Shaping a minibinder against a bacterial DUF4325 domain-containing protein

The starting design is an 87-residue minibinder that rests its first and fourth helices against a bacterial DUF4325 domain-containing protein. Nothing here is measured in a lab: structures and outcomes alike are computed predictions.

Target sequence: MLIKVKSLVGTSVSSRKDGRKLRRKILDTLANSQESVIVDFGGMEIASVSFLDEGIALLLEDITIEEMGKKVKVINIDELDRKLLNFITLSRKKERDTLQQGE

Starting binder: SLKDLYDMIQAAIVGFENVAKIEGKPDSYDIAKKLLKQQKGIKENDEEKIDKLKKEVIKHLEEFLKNNPDIDDDHKADLNFYLKALQ

Co-folded model of the target and the binder:
């Protein structure tokens, strides 16, 4: 299942509101199918912690990081935005692990 | 790790550049561009220069937040994320 993010939220994103639209779409897609979802950032330059955190990293409230790596595939993302997303995601994972005493 | 810090400094500078651009702050946008040029001229293993740049980036982020209290809340949160990540 392919989600074209530009088609969902537009080309210029810097808000959690746009991130929530993306995350809801990802979760709805995963709920309706056992297939992986492809999140396509083609035509976008993001550099927004709020958008990336709300749209992707916050999926960790609903799925495990293992499930995320298997079922949610991000393509056509700028290299710096991928690094930023990874930093945000790992920050959330560390907070979760600290609360669960390193589960 | 020193490479993780180097990469986080780059992310912070680009995020600052983007916020300054969106918020219509041309002096801060120019500062961010100069900081990015500095970062790209520093080797990933040069701990002294990386630490010096980190402190300079923190200073500019703090000054920007102090001087621009009325900017968008999500943009403030982004810059505070970087401040926390760099310290």
């Amino acid at each position: 299942m392919l989600i074209k993010v530009k088609s969902l939220v537009g080309t210029s994103v810097s808000s959690r509101k746009d991130g929530r639209k993306l995350r809801r779409k990802i979760l709805d897609t995963l709920a309706n199918s056992q297939e992986s979802v492809i999140v396509d950032f083609g035509g976008m330059e993001i550099a927004s912690v709020s958008f990336l955190d709300e749209g992707i990293a916050l999926l960790l409230e609903d799925i495990t990081i293992e499930e995320m790596g298997k079922k949610v595939k991000v393509i056509n993302i700028d290299e710096l935005d991928r690094k930023l997303l990874n930093f945000i995601t790992l920050s959330r994972k560390k907070e979760r692990d600290t609360l669960q005493q390193g589960e | 790790s020193l490479k993780d810090l180097y990469d986080m400094i780059q992310a912070a500078i680009v995020g600052f550049e983007n916020v300054a651009k969106i918020e219509g702050k041309p002096d801060s946008y120019d500062i961010a561009k100069k900081l990015l040029k500095q970062q790209k001229g520093i080797k990933e293993n040069d701990e002294e220069k990386i630490d010096k740049l980190k402190k300079e980036v923190i200073k500019h982020l703090e000054e920007f937040l102090k001087n621009n209290p009325d900017i968008d809340d999500d943009h403030k949160a982004d810059l505070n994320f970087y401040l926390k990540a760099l310290q």

On the binder's first helix, Gln10 and Val14 lie against target Leu80, and Met8 meets target Phe87. Binder Asp7 forms a salt bridge with target Lys83, which also has the like charge of binder Lys3 nearby. On the fourth helix, Asp74, His75 and Asp78 make hydrogen bonds around target Ser14, Arg16, Val49 and Ser50, while binder Phe81 and Tyr82 between them cover target Val49, Leu84 and Ile88.

Each mutant is made from the best design so far, the incumbent, and compared with it. Substitutions are always in the binder.

We begin with valine in place of Met8, glutamate in place of Gln10 and phenylalanine in place of Asn18. The first two touch target Phe87 and Leu80, while the asparagine grazes target Ile46 and Ala47. Engineered into the incumbent, these substitutions greatly loosen predicted binding. Val8 and Glu10 keep the same partners, and Phe18 settles against target Ser14 and Ala47, so the contacts do not explain the loss.

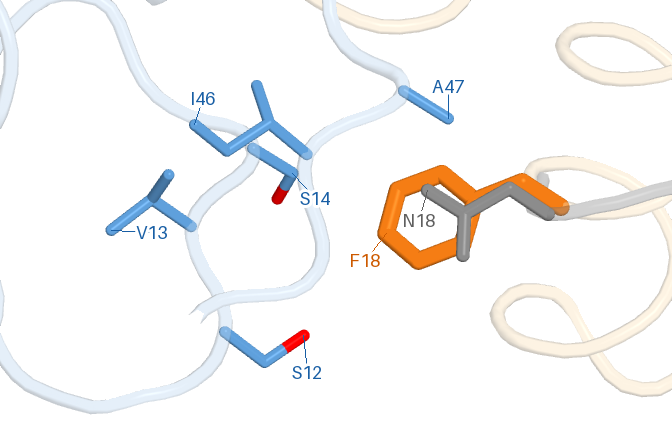
Phenylalanine (new, orange) in place of Asn18 (old, gray), with target Ser14, Ile46 and Ala47 in blue. Only one of the repeated predictions is pictured each time, with dashes for its possible hydrogen bonds; the discussion ignores those that don't recur across predictions.

Next come glutamine in place of Asp78, methionine in place of Phe81 and tyrosine in place of Lys84. The aspartate hydrogen-bonds to target Val49 and Ser50, the ring contacts target Val49 and Ile88, and the lysine just reaches target Glu95. Under these substitutions, predicted affinity goes down sharply. The binder cannot be placed reliably, perhaps because polar and hydrophobic anchors change together.

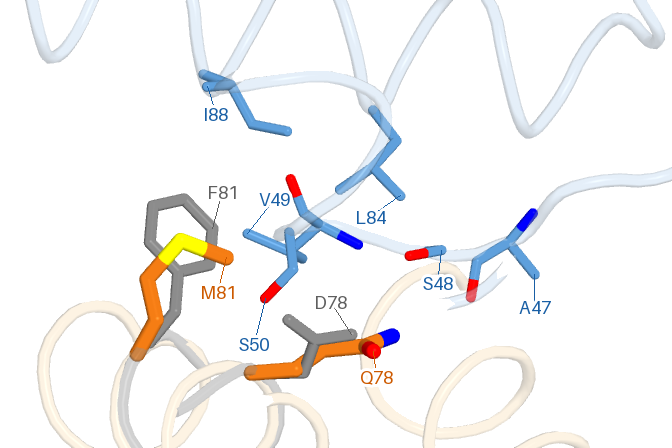
Glutamine in place of Asp78 and methionine in place of Phe81, laid onto the earlier pose near target Val49, Ser50 and Ile88.

Now take tyrosine in place of Gln10, glutamate in place of Ile22 and arginine in place of Gln39. Gln10 touches target Leu80, Ile22 brushes target Ser14, and Gln39 has no lasting partner. For this binder, the combination is predicted to hinder binding severely. Glu22 gains a hydrogen bond to target Ser14, but binder His75 loses its own, and binder Asp78 releases the target's Val49 backbone. The new bond may compete with the existing network.

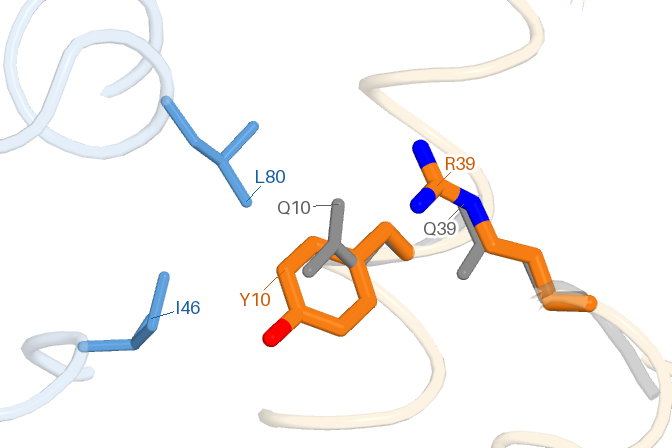
Tyrosine in place of Gln10 and arginine in place of Gln39, with target Ile46 and Leu80 and the old binder laid onto the new pose.

Consider methionine in place of Gly15, which lightly touches target Ala47. Set against the incumbent, this mutant is predicted to bind far more weakly. Its placement is uncertain, but glycine plausibly permits a close approach that a long side chain obstructs.

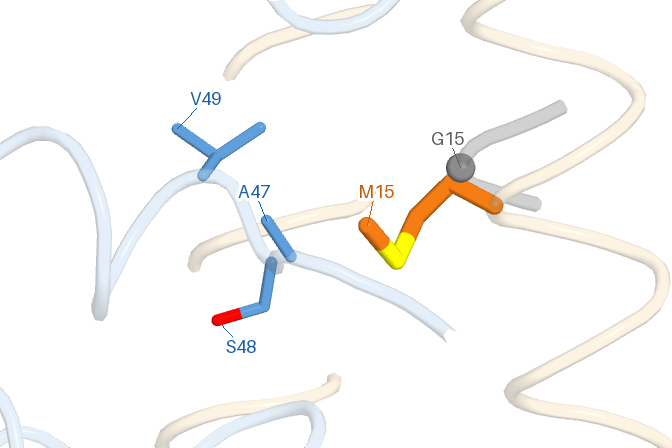
Methionine in place of Gly15, beside target Ala47, Ser48 and Val49.

Another mutant has serine in place of Asp74, which nestles against target Arg16 and Ser50, hydrogen-bonding to the arginine's backbone and, through its own backbone, to Ser50. What this produces is much weaker predicted binding. Ser74 bonds to target Ser50, but the Arg16 contact goes and the binder shifts, costing its Val14, His75 and Asp78 interactions too. Serine seems unable to hold this end in position.

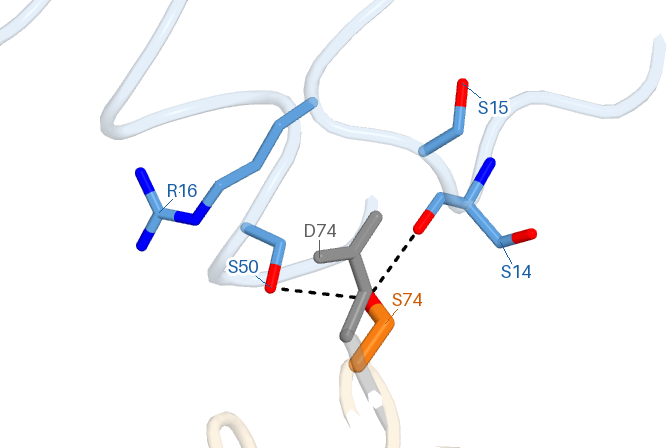
Serine in place of Asp74, near target Ser14, Arg16 and Ser50.

Histidine in place of Asp74 changes the same link to target Arg16 and Ser50. The direction of predicted binding is steeply downward. No dependable arrangement emerges; a bulky, mostly neutral ring is probably a poor substitute for a compact carboxylate.

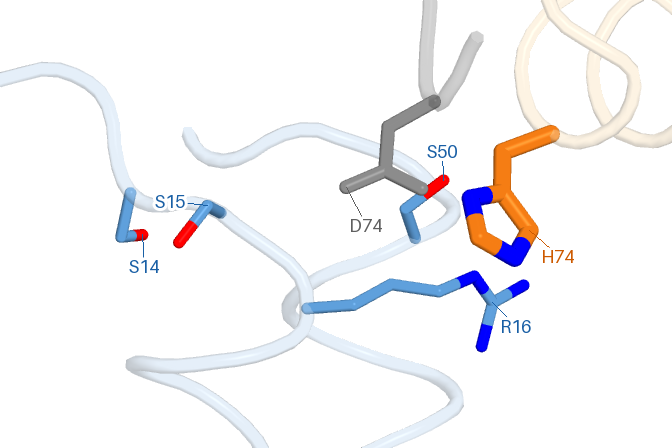
Histidine in place of Asp74, near target Ser15, Arg16 and Ser50.

Back on the first helix, take phenylalanine in place of Met8, the neighbor of target Phe87. Built into the incumbent, still the starting design, this substitution tightens predicted binding. Phe8 keeps the same partner, and a rigid aromatic ring may fit against it better than flexible methionine does. This mutant becomes the incumbent.

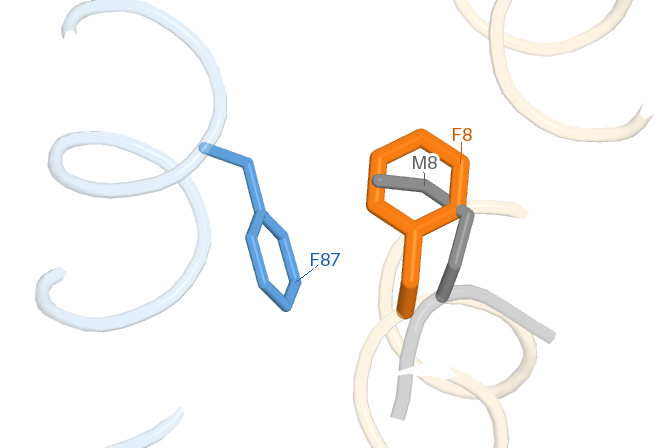
Phenylalanine in place of Met8, beside target Phe87.

The next mutant combines methionine in place of Phe8, histidine in place of Ile22 and threonine in place of Phe81. On the target, the first touches Phe87, the second skims Ser14, and the third covers Val49 and Ile88. Under these changes, expected affinity falls a long way. There is no trustworthy pose to inspect, though removing both rings presumably sacrifices hydrophobic packing.

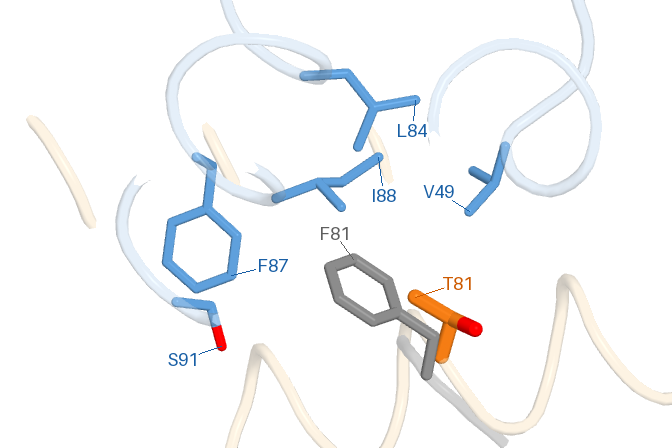
Threonine in place of Phe81, near target Val49, Phe87 and Ile88.

Now consider methionine in place of Asp7, tyrosine in place of Asp78 and isoleucine in place of Tyr82. These positions supply the salt bridge to target Lys83, hydrogen bonds to target Val49 and Ser50, and packing against that valine. For this binder, the set strongly hinders modelled binding. The pose is unresolved, so the loss of the carboxylates is only a possible cause.

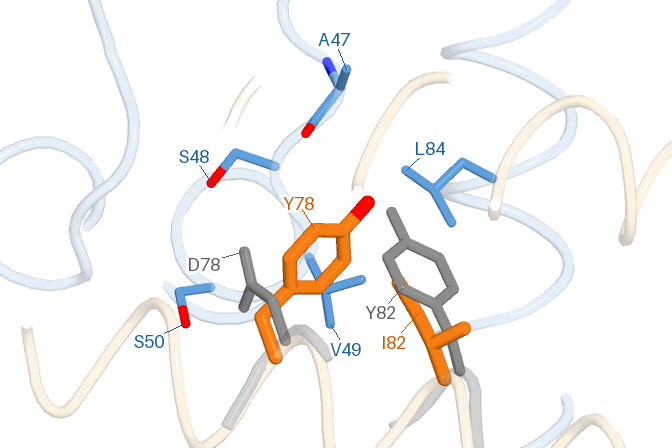
Tyrosine in place of Asp78 and isoleucine in place of Tyr82, laid onto the earlier pose near target Val49, Ser50 and Leu84.

Phenylalanine in place of Gln10 alters a contact with target Leu80. Compared with the incumbent, the mutant is expected to bind more weakly. Phe10 still touches the leucine, and the contacts offer no explanation. A hydrophobic neighbor does not guarantee that a hydrophobic substitution pays.

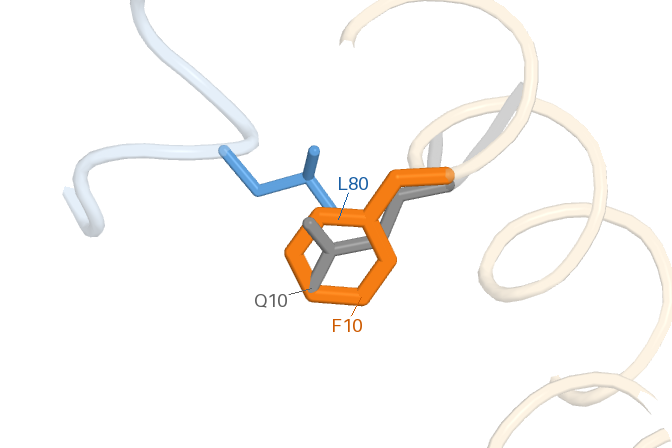
Phenylalanine in place of Gln10, beside target Leu80.

One position along comes phenylalanine in place of Ala11, which also rests on target Leu80 in the incumbent. What this yields is weaker predicted binding. The ring adds target Lys83 and Leu84 as partners, but binder Asp7 stops packing against that lysine, and binder Phe81 trades target Ile88 for Phe87. In these surroundings, the extra bulk may displace useful contacts.

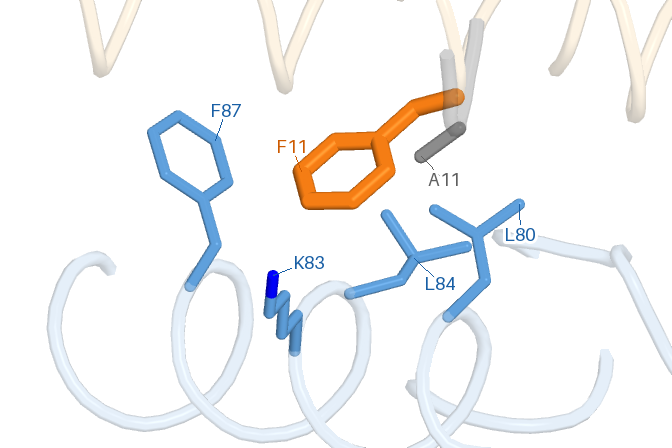
Phenylalanine in place of Ala11, among target Leu80, Lys83, Leu84 and Phe87.

Methionine in place of Asp74 returns us to the hydrogen bonds with target Arg16 and Ser50. Predicted binding heads sharply downward. Met74 lies against target Ser14, Ser15 and Ser50 without hydrogen-bonding. Binder His75 loses its bond to target Ser14, while binder Asp78 gains one to target Ser48. The new contacts apparently cannot replace the hold on the arginine's backbone.

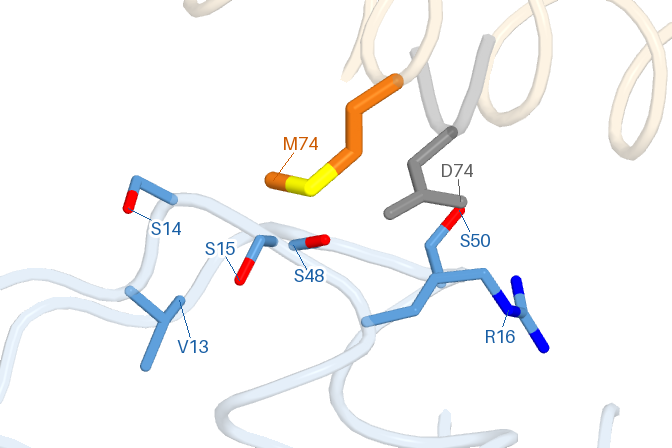
Methionine in place of Asp74, near target Ser14, Ser15, Arg16 and Ser50.

Take tyrosine in place of Phe8, glutamine in place of His75 and alanine in place of Phe81. The histidine hydrogen-bonds to target Ser14, and the phenylalanines cover target Phe87, Val49 and Ile88. Relative to the incumbent, this mutant binds far more weakly in the prediction. It finds no convincing pose. Alanine could leave a hollow where the ring sits, although its effect is not isolated.

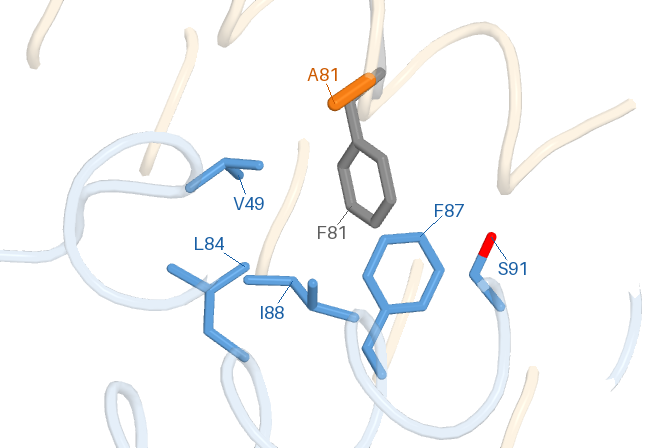
Alanine in place of Phe81, near target Val49, Phe87 and Ile88.

Asparagine in place of Asp74 puts an amide at the contact with target Arg16 and Ser50. The result is much weaker predicted binding, with no reliable placement. Since asparagine is nearly the same size, the site probably needs aspartate's charge or its hydrogen-bond-accepting oxygens, which fits the serine, histidine and methionine results too.

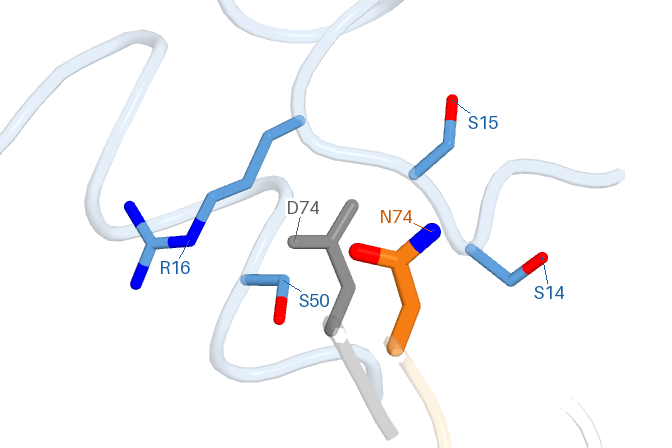
Asparagine in place of Asp74, near target Ser14, Arg16 and Ser50.

Next are methionine in place of Phe8, glutamate in place of Gln10 and aspartate in place of His75, whose target partners are Phe87, Leu80 and Ser14 respectively. The predicted direction for binding is strongly downward. Met8 and Glu10 retain their partners, but Asp75 has no stable contact, and binder Asp78 loses its bond to target Val49 and its packing against Ser50. A disturbed polar network likely contributes.

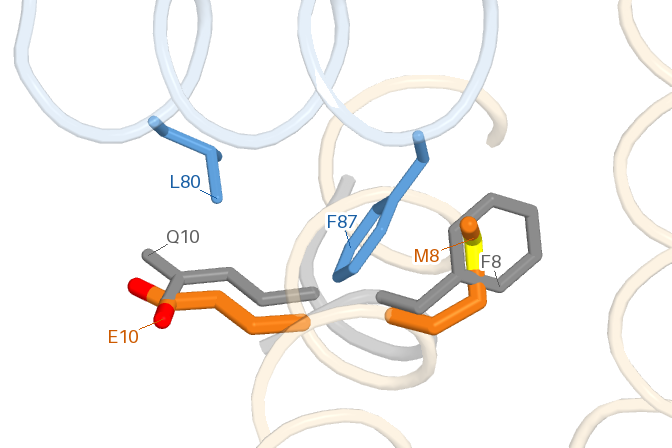
Methionine in place of Phe8 and glutamate in place of Gln10, with target Leu80 and Phe87.

Isoleucine in place of Phe81 changes the side chain covering target Val49 and Ile88. Introduced into the incumbent, it greatly loosens modelled binding. Ile81 meets target Val49, Ser50 and Asp53 in a shifted pose. Binder Phe8 gains packing and binder Lys84 forms a salt bridge with target Glu95, but binder Asp74 leaves target Arg16. The broad ring at position 81 may therefore align the whole interface.

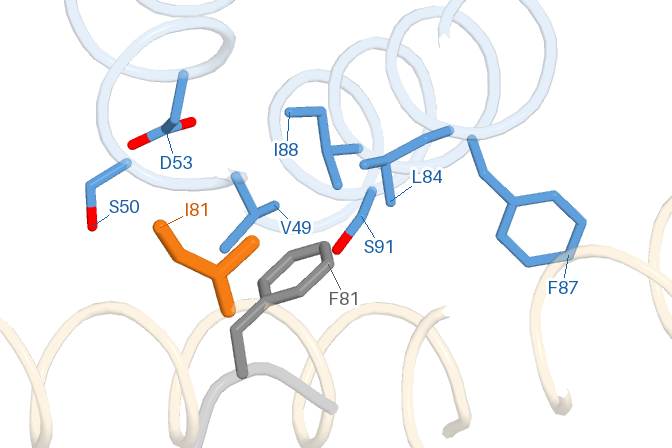
Isoleucine in place of Phe81, near target Val49, Ser50, Asp53 and Ile88.

Valine in place of Ile22 shortens a residue in glancing contact with target Ser14. Under this substitution, computed affinity goes down. Val22 has no persistent target contact, suggesting that even a light touch at the edge may be useful.

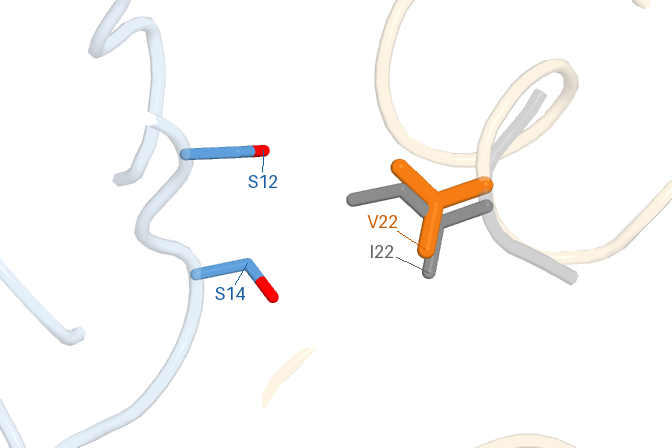
Valine in place of Ile22, near target Ser12 and Ser14.

Consider isoleucine in place of Ala77, which has no regular partner on the target. For this binder, the substitution is predicted to hinder binding greatly. Ile77 just grazes target Arg16 and Ser50. Although binder Tyr82 gains target Leu84, binder Asp74 loses its packing against the arginine and binder His75 its bond to target Ser14. The branched side chain probably crowds the polar cluster.

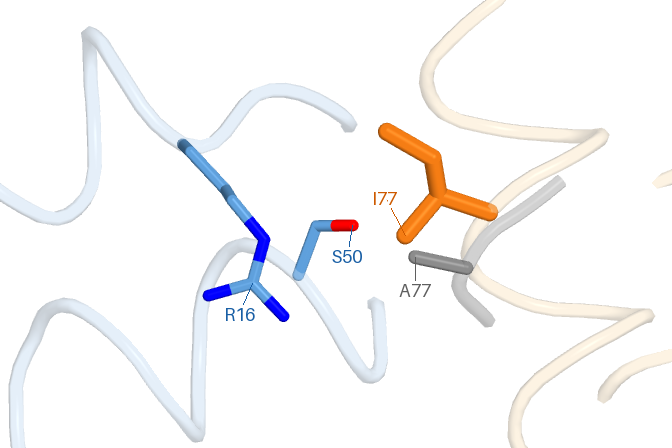
Isoleucine in place of Ala77, near target Arg16 and Ser50.

Now combine valine in place of Phe8, glutamate in place of Gln10 and phenylalanine in place of Ala11. The first touches target Phe87, and the others target Leu80. Engineered into the incumbent, these substitutions tighten predicted binding, and all are kept. Val8 and Glu10 hold the same partners, while Phe11 spans target Leu80, Lys83, Leu84 and Phe87. Binder Phe81 and Ala85 also reach target Phe87, and the contact with target Ile88 survives. Recall that Phe11 alone lowers predicted affinity. The smaller Val8 may make room for its ring, though a contribution from Glu10 cannot be separated out.

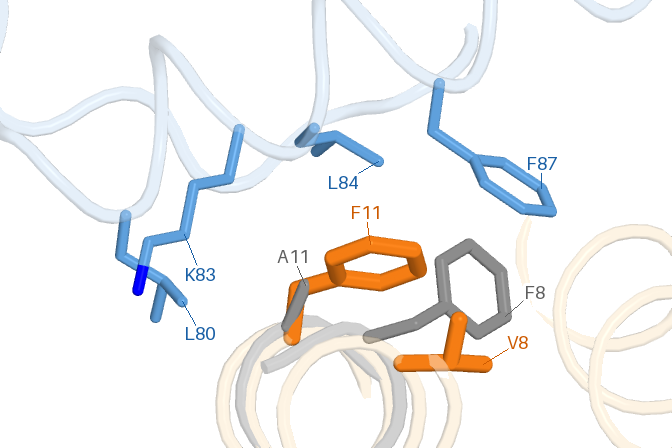
Phenylalanine in place of Ala11 and valine in place of Phe8, among target Leu80, Lys83, Leu84 and Phe87.

This mutant is the best overall, with a confidently modelled interface and predicted binding far better than at the start. It differs from the starting design by Val8, Glu10 and Phe11.

Final binder: SLKDLYDVIEFAIVGFENVAKIEGKPDSYDIAKKLLKQQKGIKENDEEKIDKLKKEVIKHLEEFLKNNPDIDDDHKADLNFYLKALQ

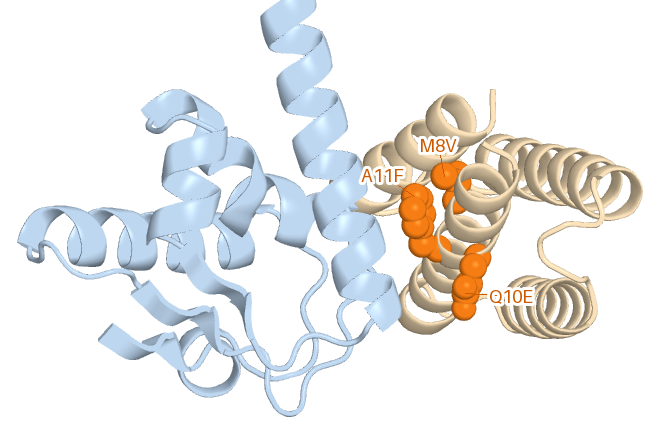
The whole final complex, target pale blue and binder pale orange, with side chains that differ from the start as orange spheres.

The predictions favor a binder that pairs a precise polar cluster with well-fitted hydrophobic packing. On the polar side, they favor aspartate at binder position 74 for the target's Arg16 backbone. They also support keeping binder His75 for target Ser14 and binder Asp78 for target Val49 and Ser50, although those two change only in combinations. On the hydrophobic side, they favor binder Phe81 over target Val49, Phe87 and Ile88, and binder Phe11, accompanied by Val8 and Glu10, along the target helix from Leu80 to Phe87. The salt bridge from binder Asp7 to target Lys83 remains alongside.

The predictions disfavor bulk at binder positions 15 and 77, an aromatic ring at 10, a shorter side chain at 22, and every tested replacement of Asp74 or Phe81. New contacts appear worthwhile only when the existing anchors stay seated.